Reading a nanobody interface with HPr, one substitution at a time

The target is an HPr family phosphocarrier protein from Bacillales: MNKTYTIPFSEGLHARPASQFVQLVQDFDGHVQIDKEGKRINGKSVIHIMTLGAKKGDQLTIALTGEETAEAELFARLDDFFSA

The starting binder is a nanobody (VHH): QVQLQESGGGLVQAGGSLRLSCAASGSLNSINVMGWYRQAPGKQRELVAAIDSGGNTKYANSVKGRFTISRDNAANTVYLQMNSLKPEDTAVYYCNVMDISRGGDITNYWGQGTQVTVSS

The site is mostly helical. One stretch of the target supplies R16, S19, Q20, V22, Q23 and Q26, flanked by loop residues A15 and D27. Another supplies V46, I47, H48 and T51, preceded by N42 on a strand and K44 and S45 in a loop. At the start, the nanobody's CDR3 lies along the first stretch, CDR2 lies against the second, and CDR1 touches both. Numbering is sequential along each chain, with no antibody scheme applied. All structures and binding effects here are computed, and none is a laboratory measurement.

Each variant is built on the working design, meaning the best so far, and compared with it. The first has I to N at position 31 in CDR1, and in terms of predicted binding it is a big step backward. The binder's I31 rests against the target's V22, Q23 and Q26, whereas with asparagine the complex cannot be placed reliably. Presumably a small polar amide is a poor replacement for hydrocarbon covering a valine and the stems of two glutamines. I31 stays.

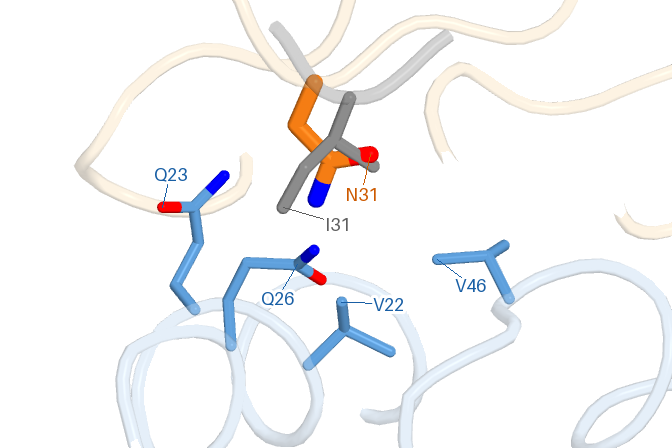
I to N at position 31 near target V22, Q23, Q26 and V46, with the old side chain gray, the new one orange and target residues blue. In every panel, a dashed line is a polar contact in that particular model; a bond that most other predictions lack is treated as absent in the text.

With G to R at position 103 in CDR3, the binder is predicted to hold the target about as before. Glycine only grazes the target's Q20, and arginine only grazes R16 and Q20. The long, charged side chain seems to find room but no useful partner, so glycine remains.

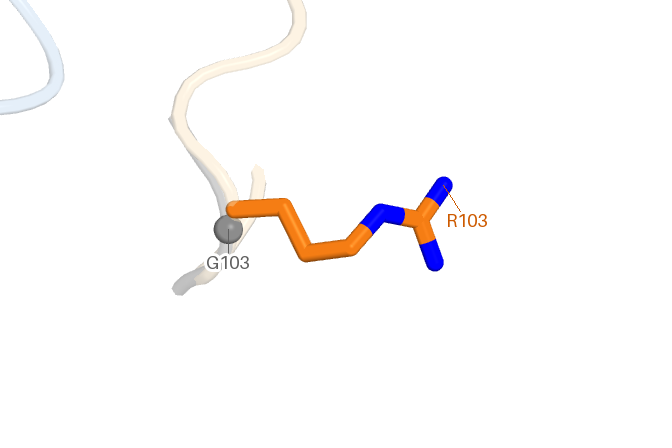
G to R at position 103, with no target residue close enough to draw.

With N to F at position 56 in CDR2, the modelled complex seems about as tightly bound. Asparagine lies against the target's S45 and H48, and the ring adds N42. Elsewhere, the binder's I31 takes over from I100 in touching target V46, and a backbone hydrogen bond appears between binder R102 and target Q23 while one between binder G104 and target S19 disappears. These changes may simply cancel, and the substitution is not kept.

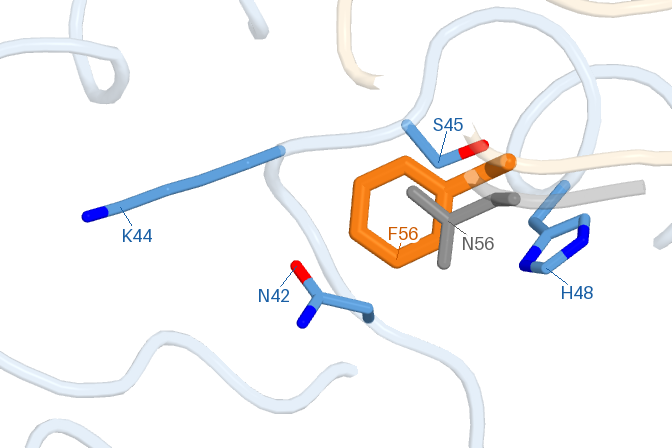
N to F at position 56, beside target N42, K44, S45 and H48.

Next comes I to Y at position 31, whose predicted binding is stronger than that of the working design. Tyrosine keeps the contacts with the target's V22 and Q26, gives up Q23, and reaches V46, both packing against it and hydrogen bonding to its backbone. The binder's I100 picks up Q23, while its M98 loses target M50. The likely advantage is that tyrosine offers a broad ring to cover two valines and a hydroxyl to satisfy a backbone group, linking the two stretches of the site. Y31 joins the working design.

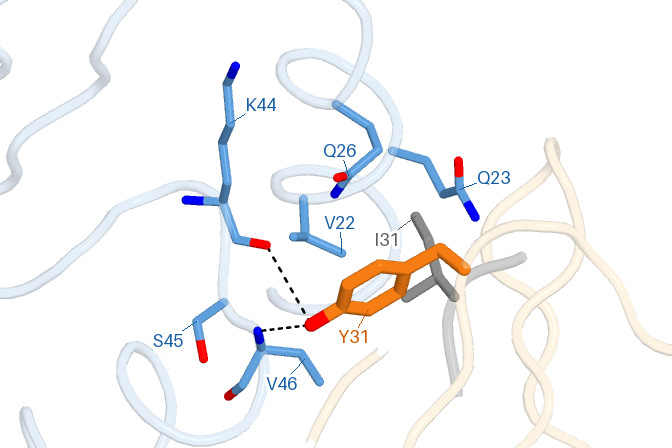
I to Y at position 31, among target V22, Q23, Q26, K44, S45 and V46.

Changing N to Y at position 56 is a step backward for predicted binding. In the updated working design, N56 hydrogen bonds to the target's N42 as well as lying against S45 and H48. Tyrosine preserves all of that and adds packing on N42, so the contacts do not explain the decline. Asparagine stays.

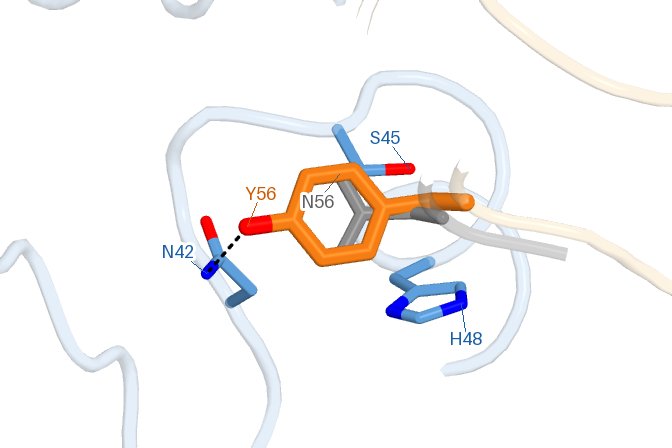
N to Y at position 56, beside target N42, S45 and H48.

Once Y to T at position 31 is introduced, the binder is expected to hold the target far more loosely. Threonine hydrogen bonds to the target's Q23 and Q26, but the packing on V22, Q26 and V46 is gone, along with the bond to the V46 backbone. The binder's I100 also loses its hold on Q23. Hydrogen bonds to flexible glutamines compete with water, and probably cannot repay the loss of a well-seated ring. Tyrosine is retained.

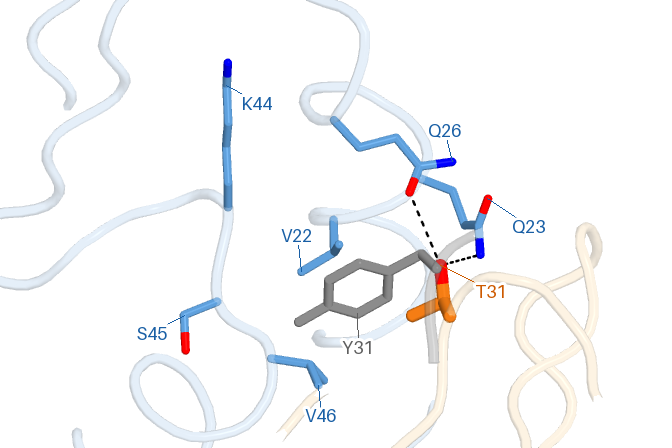
Y to T at position 31, with target V22, Q23, Q26 and V46 among the residues drawn.

With K to L at position 58 in CDR2, the computed complex seems more tightly bound. Lysine in the working design leans on the target's I47, while leucine sits against T51. One contact replaces another, so the explanation may lie in the kind of side chain. Leucine can meet this fairly nonpolar helix surface without having to shed water from a charged group, and it has less flexibility to lose on binding. L58 is carried forward alongside Y31.

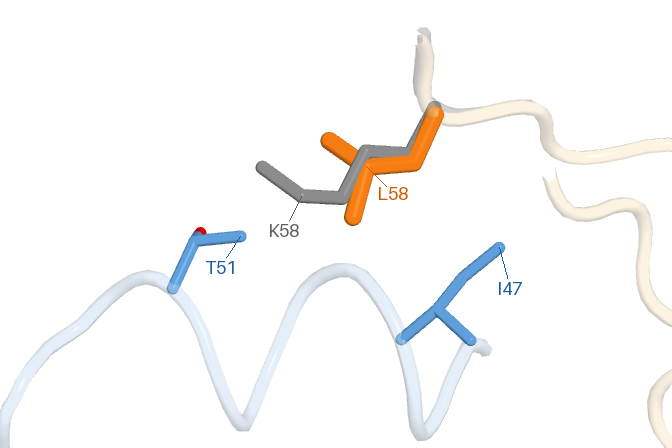
K to L at position 58, next to target I47 and T51.

For Y to E at position 31, predicted binding is much weaker than that of the working design. Tyrosine's contacts with the target's V22, Q26 and V46 give way to a complex with no dependable arrangement. A carboxylate is costly to bury beside valines, which plausibly compounds the loss of the ring. The variant is discarded.

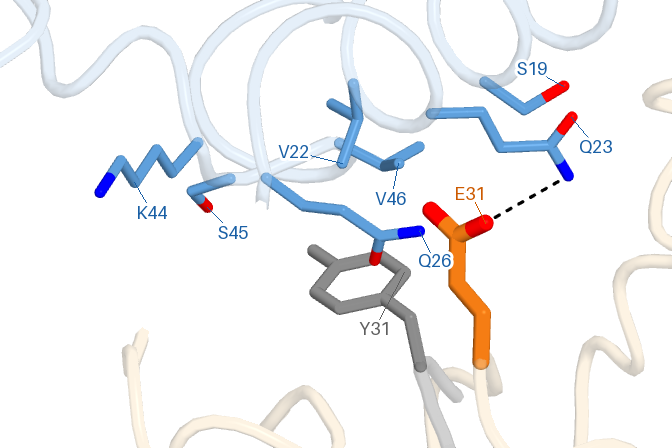
Y to E at position 31, with target S19, V22, Q23, Q26 and V46 among the residues drawn.

Going from Y to I at position 31, which restores the original residue while keeping L58, is a large predicted setback. Isoleucine returns to the target's V22, Q23 and Q26 but makes neither of tyrosine's contacts with V46. The binder's D52 and L58 gain packing on target I47, yet its I100 lets go of Q23 and its R102 loses a salt bridge with target D27. Being hydrophobic is apparently only part of the job, with tyrosine's reach and hydroxyl supplying the rest. Y31 stays.

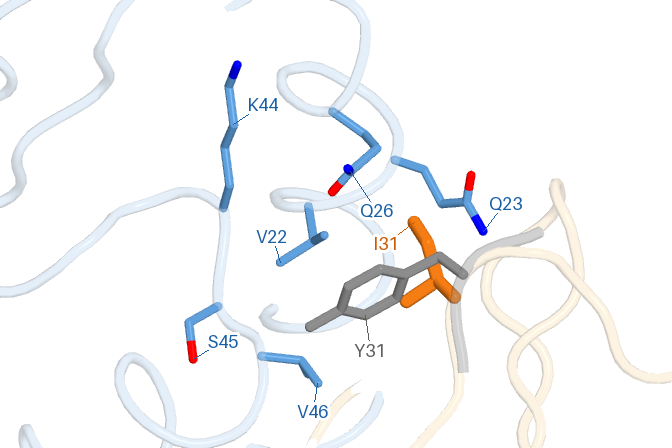
Y to I at position 31, with target V22, Q23, Q26 and V46 among the residues drawn.

After D to F at position 52 in CDR2, the binder is predicted to bind far more loosely. Aspartate hydrogen bonds to the target's S45, just ahead of the helix that begins at V46. With phenylalanine, no trustworthy binding geometry emerges. The ring cannot make that bond and may be too large for the space, though one variant cannot separate those causes. Aspartate is kept.

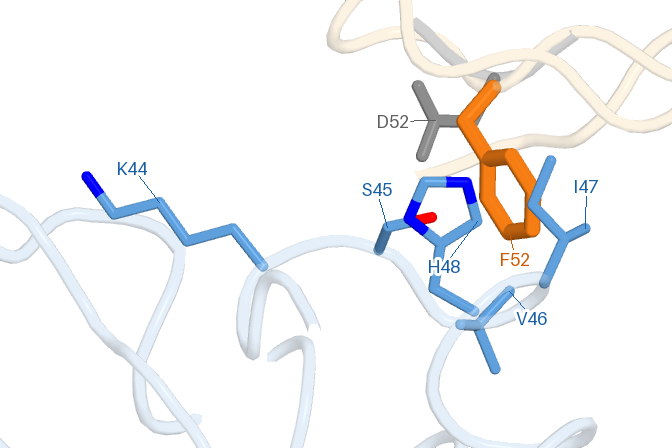
D to F at position 52, with the variant laid onto the earlier design's pose beside target K44, S45, V46, I47 and H48.

With N to H at position 56, the modelled complex seems more loosely bound. Histidine retains the hydrogen bond to the target's N42 and the packing on S45 and H48, and adds packing on N42. Over in CDR3, the binder's G104 loses its backbone hydrogen bond to target S19. That might contribute, but phenylalanine lost the same bond at no net predicted cost, so the cause is unclear. N56 remains.

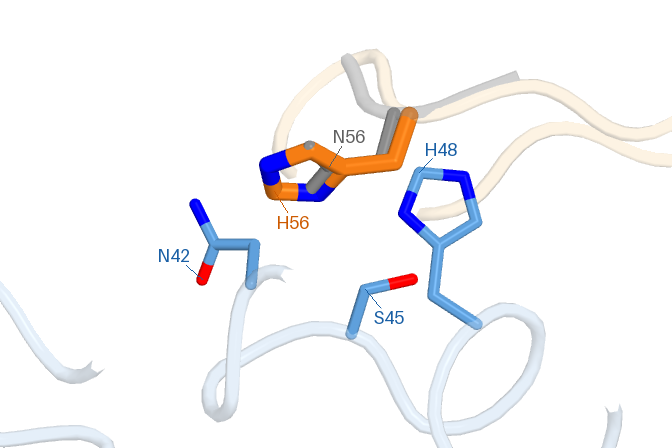
N to H at position 56, beside target N42, S45 and H48.

The variant with I to G at position 106 in CDR3 has much weaker predicted binding. Isoleucine covers the target's A15 and S19, whereas glycine offers only a backbone hydrogen bond to S19, and the whole binder shifts. Its Y31 loses target V22, Q26 and the bond to the V46 backbone. New contacts from binder V33, D52 and L58 to target V46, I47 and M50, respectively, do not compensate. I106 appears to be an anchor that helps keep even CDR1 in position, and it stays.

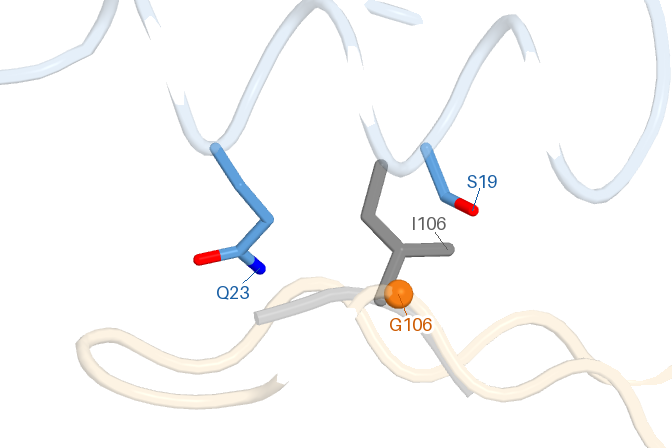
I to G at position 106, with the old binder laid onto the new pose near target S19 and Q23.

Swapping G to R at position 104 in CDR3 sets predicted binding back severely. Glycine's backbone hydrogen bonds to the target's S19, while the arginine variant yields no credible placement on the target. With the backbone so close to the helix, there may be little room for a side chain, and a positive charge near the target's R16 could add repulsion. Glycine may also allow a bend that other residues resist. It is retained.

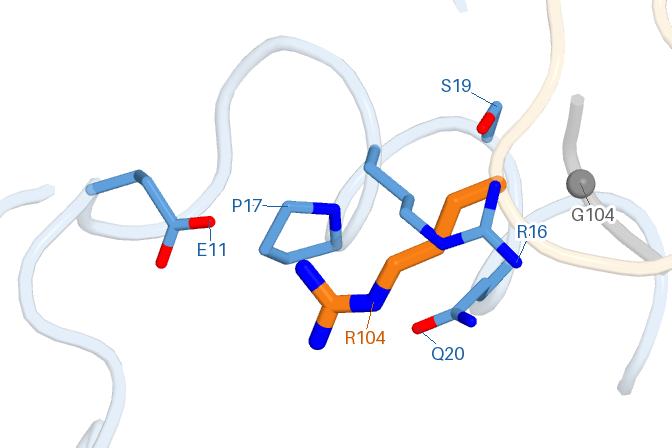
G to R at position 104, with the variant laid onto the earlier design's pose near target E11, R16, P17, S19 and Q20.

When Y to N at position 31 is introduced, the binder is expected to grip far more loosely. Tyrosine's hold on the target's V22, Q26 and V46 is lost, and the docking becomes uncertain, just as when asparagine replaced isoleucine. This again suggests that hydrogen bonding ability needs a substantial nonpolar surface behind it here. The working design is unchanged.

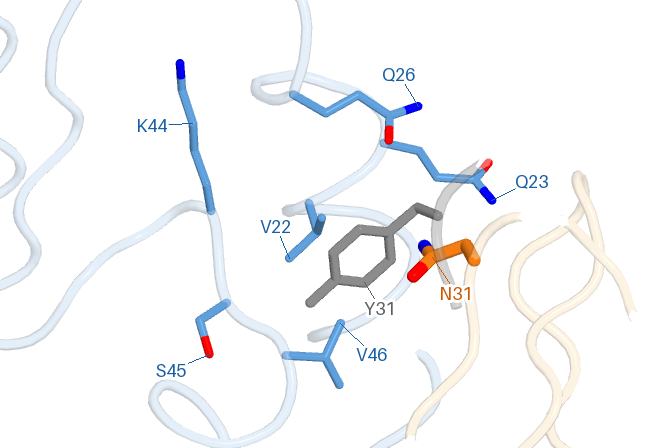
Y to N at position 31, with target V22, Q23, Q26 and V46 among the residues drawn.

With N to Y at position 56, this time alongside L58, the computed complex seems much more loosely bound. As before, tyrosine keeps the hydrogen bond to the target's N42 and lies against N42, S45 and H48. Nothing in those contacts accounts for the drop, or for its being larger this time. Asparagine stays.

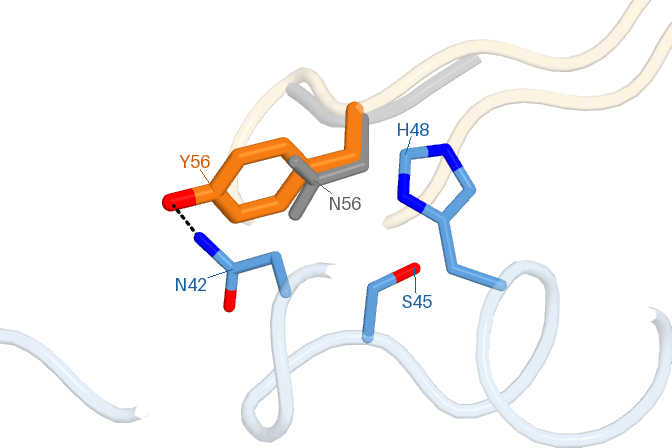
N to Y at position 56 in the L58 background, beside target N42, S45 and H48.

For G to Y at position 103, predicted binding is weaker than that of the working design. Both residues merely brush the target's R16 and Q20, but the neighboring binder residue R102 loses its salt bridge with target D27. Since arginine at 103 was tolerated in the starting design, which lacked that bridge, the cost may come from disturbing the loop more than from bulk as such. Glycine remains.

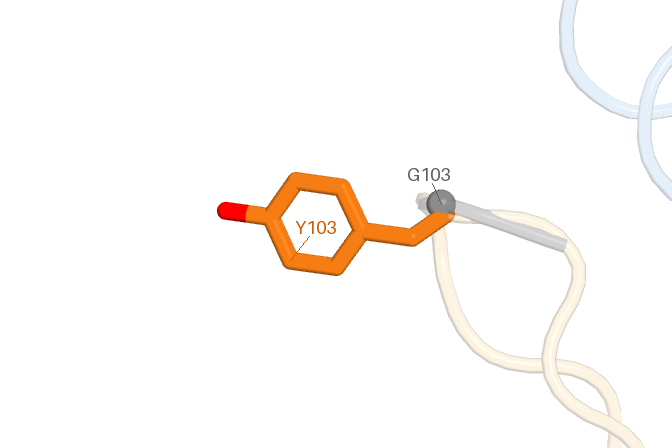
G to Y at position 103, with no target residue close enough to draw.

In terms of predicted binding, R to M at position 102 in CDR3 is a major step backward. Arginine hydrogen bonds to the target's Q23 and forms the salt bridge with D27, while methionine hardly reaches Q23. Methionine is also long and flexible, so the missing charge and hydrogen bond donors are the likely problem. R102 is kept.

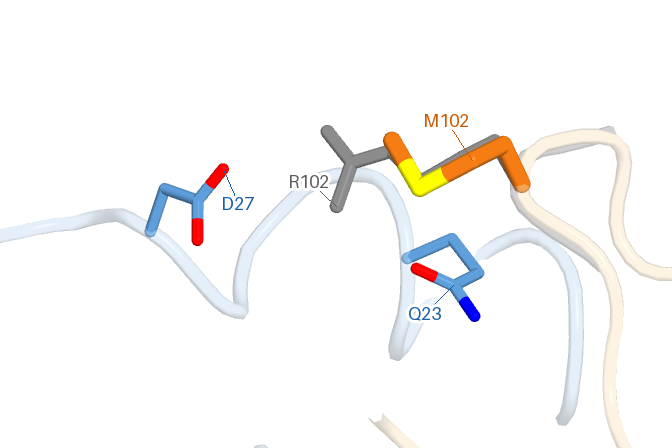
R to M at position 102, near target Q23 and D27.

The best design overall therefore carries I to Y at position 31 and K to L at position 58. It is predicted to bind far better than the starting nanobody, with a confidently modelled interface.

Its sequence is: QVQLQESGGGLVQAGGSLRLSCAASGSLNSYNVMGWYRQAPGKQRELVAAIDSGGNTLYANSVKGRFTISRDNAANTVYLQMNSLKPEDTAVYYCNVMDISRGGDITNYWGQGTQVTVSS

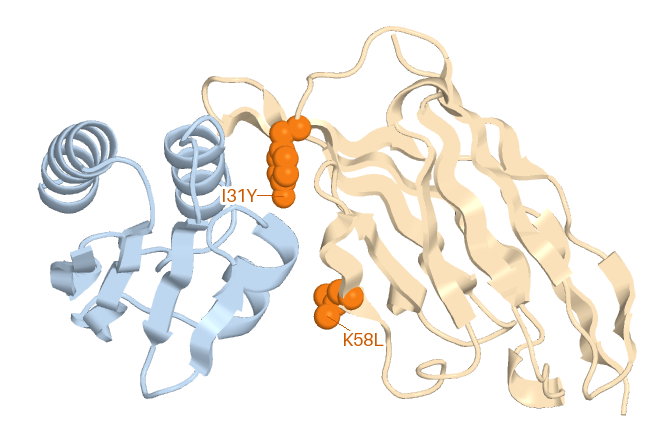
The whole final complex, with the target pale blue, the binder pale orange and the side chains that differ from the start as orange spheres.

For this target, the predictions favor a few well-placed nonpolar side chains supported by specific polar contacts. Binder position 31 does best with tyrosine, covering target V22, Q26 and V46 and bonding to the V46 backbone. Position 58 prefers leucine to lysine, against target T51, and position 106 appears to need a hydrophobic anchor on target A15 and S19. On the polar side, they favor aspartate at 52 for target S45, asparagine at 56 for N42, arginine at 102 for Q23 and D27, and glycine at 104 against S19. The final model also uses binder V33 on target I47, I100 on S19, Q23 and V46, D105 paired with R16, and backbone hydrogen bonds from T57 to H48 and S101 to Q23, although none of these binder positions is varied.

The predictions argue against small polar or acidic residues at 31, bulk at 52 or 104, and removing the charge at 102 or the side chain at 106. Rings at 56 are neutral at best despite touching more of the target, and the larger residues tried at 103 find nothing worth reaching for.